Editing a minibinder against a Chitinophaga receiver domain

Our target is a response regulator receiver domain-containing protein from Chitinophaga, or possibly one domain of it. The site spans helices and neighbouring loops, where exposed nonpolar side chains lie among charged ones, mostly acidic.

Here is the target: MKKKILIVEDEFIVAEDIQLTLQRAGYEVTDIAISVPAAIQSINDRLPELVLLDIFLQGPESGLELGKELDSRAIPFIYLTANNNPQIQAAARRTNPKAFMAKPFRDKDLLANVQRALLAP

And here is the starting binder, with 63 residues: NSGLTEEEQREERIELLLAFLEKMKEQYGELIKKGSPEEAAKYLKNYEEQKKKVLERIKELLQ

Predicted complex (target, then binder):
Amino acid sequence: MKKKILIVEDEFIVAEDIQLTLQRAGYEVTDIAISVPAAIQSINDRLPELVLLDIFLQGPESGLELGKELDSRAIPFIYLTANNNPQIQAAARRTNPKAFMAKPFRDKDLLANVQRALLAP
Amino acid sequence: NSGLTEEEQREERIELLLAFLEKMKEQYGELIKKGSPEEAAKYLKNYEEQKKKVLERIKELLQ
Repeated sequence: MKKKILIVEDEFIVAEDIQLTLQRAGYEVTDIAISVPAAIQSINDRLPELVLLDIFLQGPESGLELGKELDSRAIPFIYLTANNNPQIQAAARRTNPKAFMAKPFRDKDLLANVQRALLAP
Repeated sequence: NSGLTEEEQREERIELLLAFLEKMKEQYGELIKKGSPEEAAKYLKNYEEQKKKVLERIKELLQ
């Protein structure tokens, strides 16, 4: 049974690259959401086993707010970030992500982090 | 499943991109509808930029 992954990313190039990499590796991508409200709706429609989440999304809520929600629901997630602001990183760590991945990232690093996140409760 | 020809892989990629366009239109549409005038203008600009990238990608694949 393929593990189900939600991508939350508003940049097309990043989202397409992630989707193709995950599909080739045998994962199921349940959806691509470009905002926090869209991500919440997608989770409610079909529960993923892992969420890949850009901290900086378009919309009324930040990716950090989604990370807090995922933590409260015990849904594993990985932050994708192009920003290394220490204050933002500290806030992000408090939401208990499985990992941080700096953009741009290599396919093999993405797959290794995804595999690790899915294996460890 | 790598049994697909190069042409079949290209067609599959185009179908994925078309589905992505629809997702973006729906999701950006909601942000624009609910945003202030300033926020809506920003979301529309961002949507048009992303839409252009997707359409450009489809054009490349059709060549």

The binder's first helix runs past target L20, E16 and F12 to the loop around target I34. Its second helix meets target E11, F12 and Q58. Every structure and every verdict on binding here comes from computation, with no experiment behind it. A script picks the edits, always in the binder, and each mutant is compared with the best so far, the working design.

We begin with K23I, in the first helix, where the lysine forms a salt bridge with target D31. The mutant outperforms the start in silico by a wide margin and becomes the working design. The isoleucine rests against target F12, and binder E12 gains contacts with target L20 and R24. A nonpolar side chain may seat this helix better than the charge pair does.

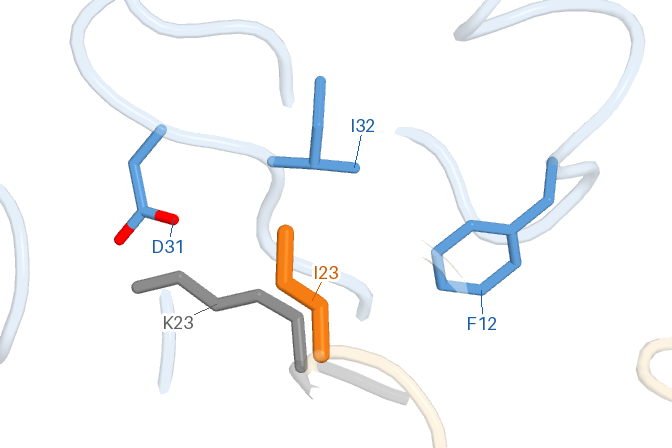
K23I, with the old side chain gray, the new one orange, and target F12, D31 and I32 blue. Dashes in these pictures mark polar contacts in a single prediction; the text follows the consensus of the predictions, so the two can differ.

In R13L/L16Q, the arginine pairs with target E16 and D17, and the original leucine lies against target E16, Q19 and L20. The modelled interaction gets much weaker, and no reliable pose emerges. Perhaps glutamine suits target L20 poorly, or a bulky nonpolar group at binder position 13 sits badly beside the acids.

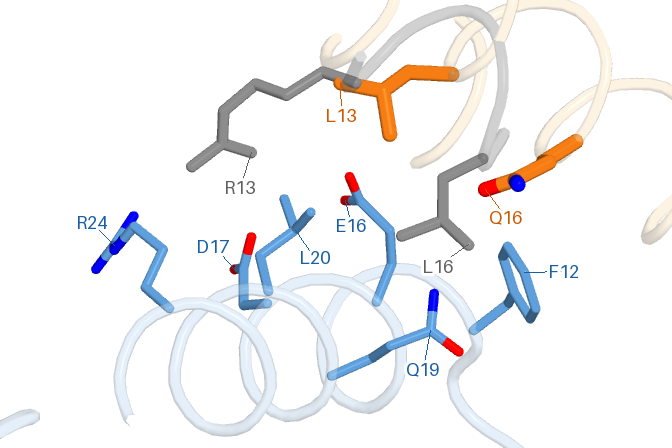
R13L/L16Q beside target E16, D17, Q19 and L20.

Next comes E6P/L16V/E22P/K34A. Of these first-helix residues, only L16 touches the target steadily. The set is predicted to strengthen binding, so we keep all four edits. Valine still covers target E16, Q19 and L20, while binder I23 eases off target F12. These contacts don't explain the gain.

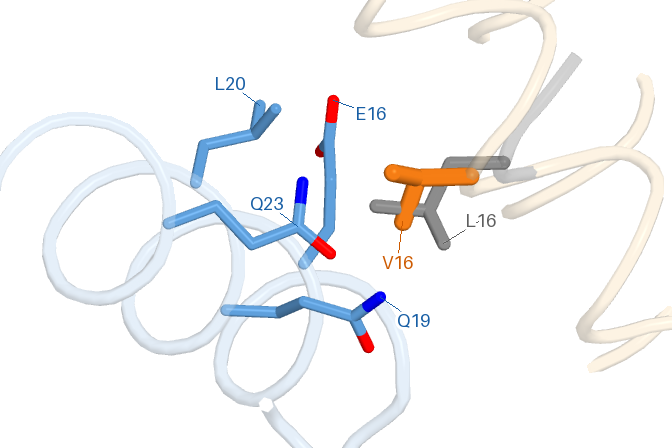
L16V with target E16, Q19, L20 and Q23.

R13F/L17E replaces the arginine paired with target E16 and D17, along with a leucine touching target E16. This mutant underperforms badly in silico and cannot be placed with confidence. Removing a positive charge and adding a negative one beside target acids plausibly causes repulsion.

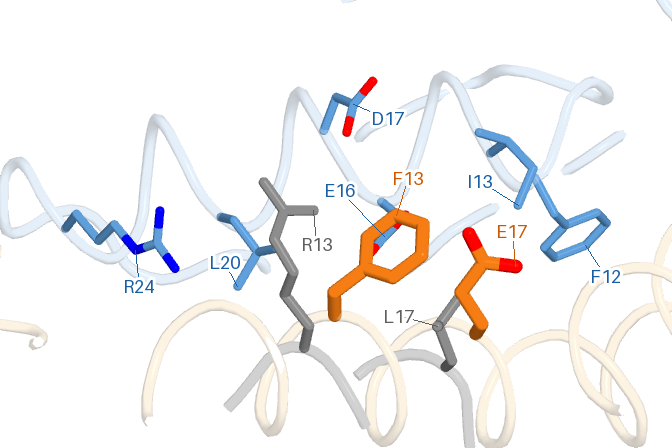
R13F/L17E laid onto the earlier pose, near target E16, D17 and L20.

Now take Q9L/Q27V/K53Y/V54M. Binder Q27 hydrogen-bonds to the backbone of target I32 and I34, binder K53 pairs with target E11, and the other two only graze the target. The edits are predicted to destabilize the complex severely. The pose shifts, with the tyrosine reaching target D17, K103 and P104, while binder V27 has no lasting contact. Valine's side chain cannot make those hydrogen bonds, which may contribute.

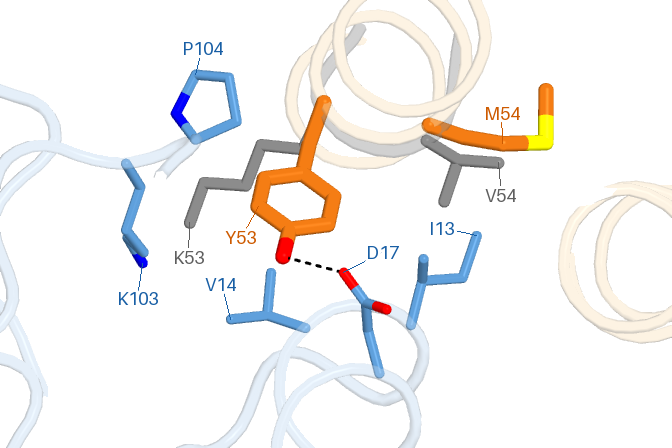
K53Y/V54M near target I13, D17 and P104, with the old binder laid onto the new pose.

N1D/F20Y/Y28T/Q50Y changes the first residue and three interface positions. Binder F20 covers target F12, A15, E16 and I32, binder Y28 meets target I34 and Q58, and binder Q50 hydrogen-bonds to target E11 and the backbone of target F12. Predicted binding weakens sharply. The binder docks differently, with its Y20 against target P104, probably because several original contacts are disturbed together.

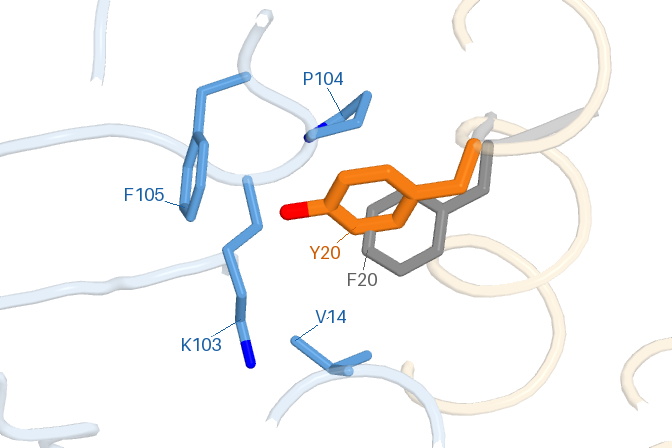
F20Y near target K103, P104 and F105, with the old binder laid onto the new pose.

What about E12D/V16E/F20V/V54I? Besides the phenylalanine, it alters binder E12 and V16, both against target L20, and binder V54, which skims target F12 and I13. It underperforms heavily in silico, with no dependable pose. Losing the ring and putting an acid beside target E16 are both plausible causes.

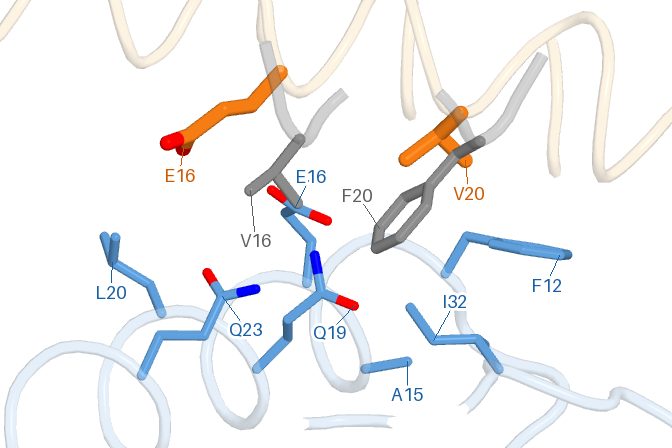
V16E/F20V with target F12, A15, E16, L20 and I32.

F20Q/A41E edits that same ring, plus a second-helix alanine with no steady target contact. The modelled interaction becomes far weaker. Glutamine still reaches target F12, E16 and I32, but misses target A15. The likeliest reading is that this largely nonpolar patch prefers phenylalanine, though A41E could also matter.

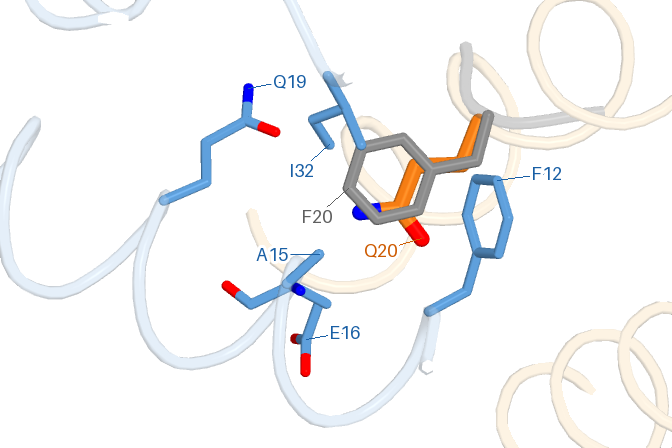
F20Q among target F12, A15, E16 and I32.

R13Y/Q27H/Y28F/K53T replaces two residues that pair with target acids and two that lie against target I34. The complex is predicted to be much less stable, and its arrangement is uncertain. Disturbing polar contacts on both helices may be too much at once.

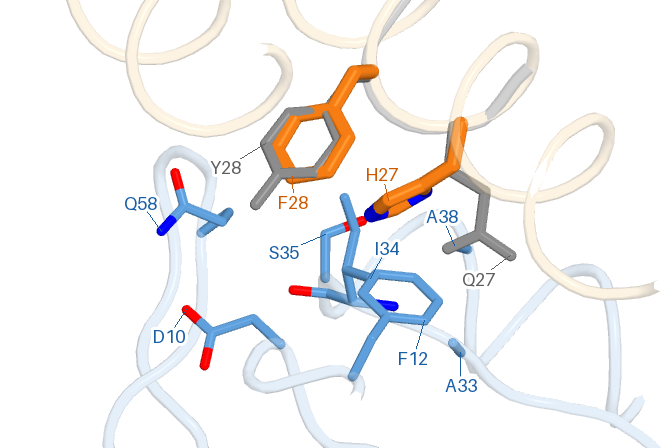
Q27H/Y28F laid onto the earlier pose, near target A33, I34 and Q58.

With E12Q/R13A, both old residues touch target L20. The glutamate pairs with target R24, and the arginine pairs with target E16 and D17 while lying close to target R24. The mutant outperforms the working design in silico and replaces it. Glutamine hydrogen-bonds to target R24, as does the backbone of binder Q9, while alanine makes little contact. Relieving repulsion between the two arginines may outweigh the lost salt bridges, but neither edit is tested alone.

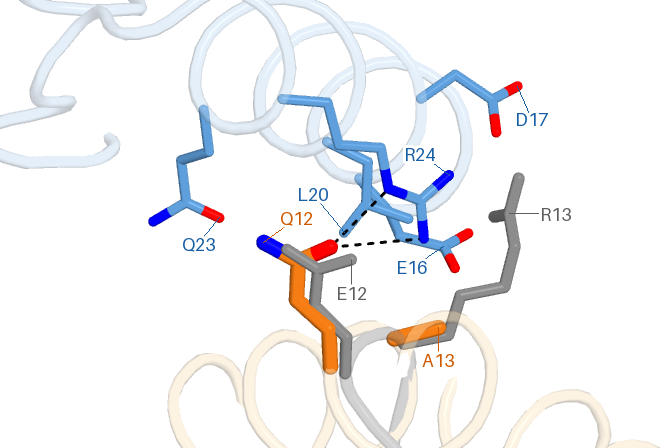
E12Q/R13A with target E16, D17, L20 and R24.

Q12R/Y43P changes that new glutamine and a second-helix tyrosine resting on target G59. The pair is predicted to weaken binding. Arginine only brushes target L20, and both hydrogen bonds to target R24 disappear. Like charges may repel here, and proline may distort the helix.

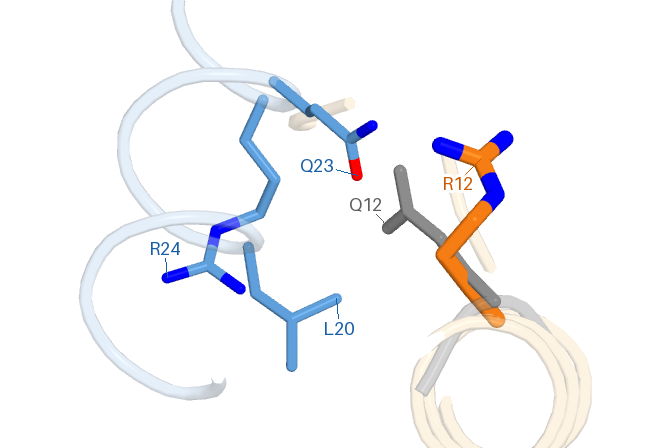
Q12R beside target L20, Q23 and R24.

V54I adds one carbon to a second-helix residue in light contact with target F12 and I13. The modelled interaction gets weaker. Yet isoleucine now packs against target F12, and binder F20 reaches target Q19, so the contacts leave this result unexplained.

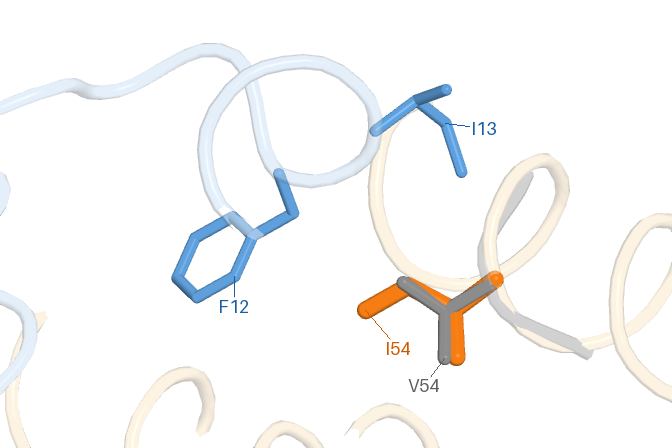
V54I next to target F12 and I13.

Consider L4R/Q27N/Q50G/K53L. The loop leucine grazes target R24, binder Q27 and Q50 bond to target backbone, and binder K53 pairs with target E11. This set is predicted to destabilize the complex greatly, leaving no trustworthy pose. Asparagine may be too short for the target loop, and neither glycine nor leucine offers target E11 a polar side chain.

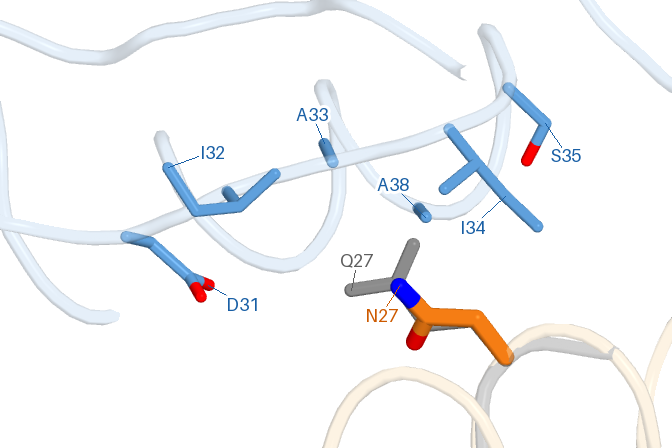
Q27N laid onto the earlier pose, near target I32, A33 and I34.

In L17R/N46D, the leucine touches target E16, and the second-helix asparagine hydrogen-bonds to target Q58. The mutant underperforms by a large margin in silico. Aspartate keeps that bond and arginine pairs with target E16 and D17, but binder Q50 and K53 lose their polar links to target E11, and binder R57 loses its bridge to target E16. The new salt bridges seem to come at the second helix's expense.

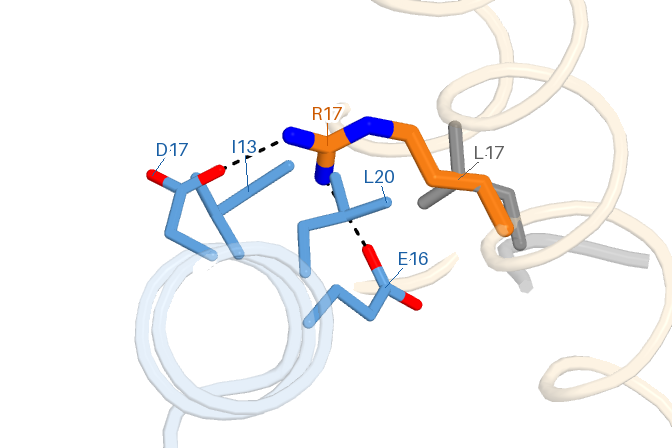
L17R with target I13, E16, D17 and L20.

L31M sits late in the first helix, where leucine meets target I34, S35 and Q58. Predicted binding is essentially unchanged, and we keep leucine. Methionine retains target I34 and Q58, suggesting that either nonpolar side chain can serve.

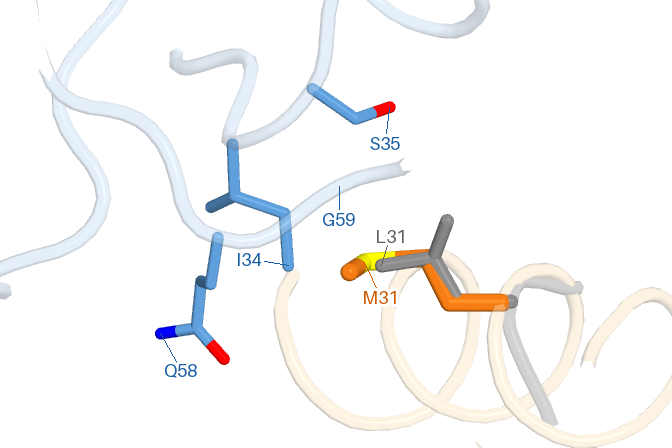
L31M beside target I34, S35 and Q58.

Q12E/V16M/I23K/G35A edits the glutamine bonded to target R24, the valine on target E16 and Q19, an isoleucine making only faint contacts, and a loop glycine with no steady ones. It is predicted to destabilize the complex. Salt bridges to target R24 and D31 return and methionine reaches target L20, but binder F20 loses target A15. Restoring the lysine is a reasonable suspect, given how K23I fares alone.

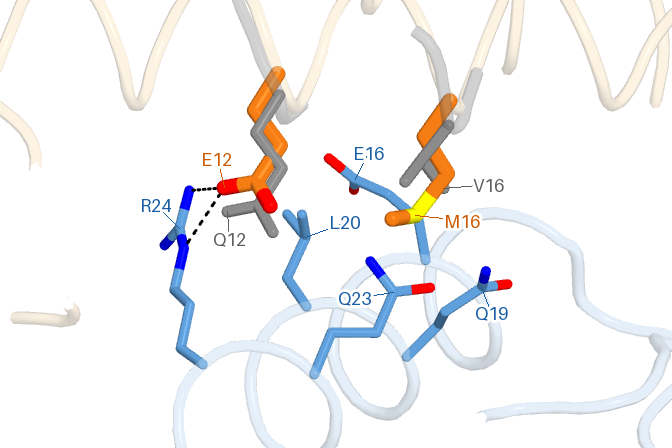
Q12E/V16M with target E16, Q19, L20 and R24.

I23M/M24A/N46D/Q50L changes that isoleucine, a methionine against target F12, and the residues hydrogen-bonded to target Q58 and E11. The modelled interaction gets far weaker, without a convincing pose. Less packing on target F12 and the loss of glutamine's hydrogen bonds could both contribute.

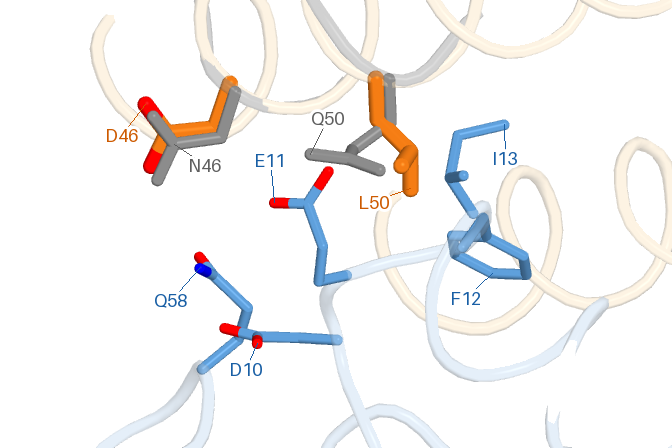
N46D/Q50L laid onto the earlier pose, near target E11, F12 and Q58.

The best design overall therefore carries E6P/E12Q/R13A/L16V/E22P/K23I/K34A. It far outperforms the start in silico, and its interface is predicted with confidence.

Here is its sequence: NSGLTPEEQREQAIEVLLAFLPIMKEQYGELIKAGSPEEAAKYLKNYEEQKKKVLERIKELLQ

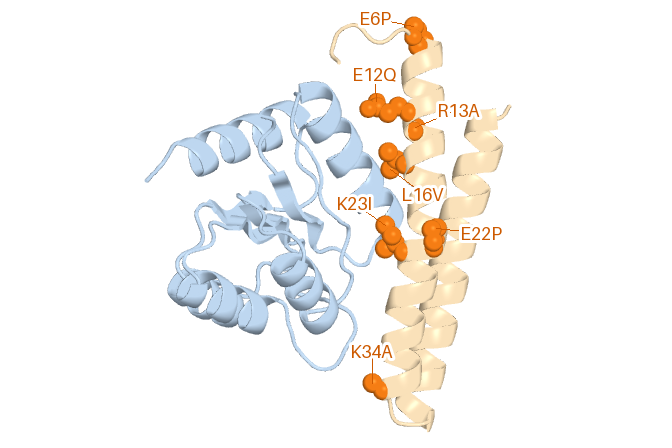
The final complex, with the target pale blue, the binder pale orange, and side chains that differ from the start as orange spheres.

So what does this target want? The predictions favor a nonpolar centre, with binder F20 on target F12, A15 and I32, supported by binder V16, L17 and M24. Binder Y28 and a leucine or methionine at position 31 cover target I34 and Q58. Isoleucine is preferred to lysine at binder position 23, the one gain traced to a single edit.

Around that centre, they favor well-placed polar groups: binder Q27 and Q50 on target backbone, binder N46 on target Q58, and binder K53 and R57 against target E11 and E16. Near target R24, they favor neutral Q12 together with small A13 on the binder. Most of this rests on combined edits, and so do the main cautions: avoid replacing binder F20, Q27 or Q50, putting acids beside target E16, or bringing positive charge near target R24. Nor should an added salt bridge or packing contact be taken, by itself, as a sign of stronger predicted binding.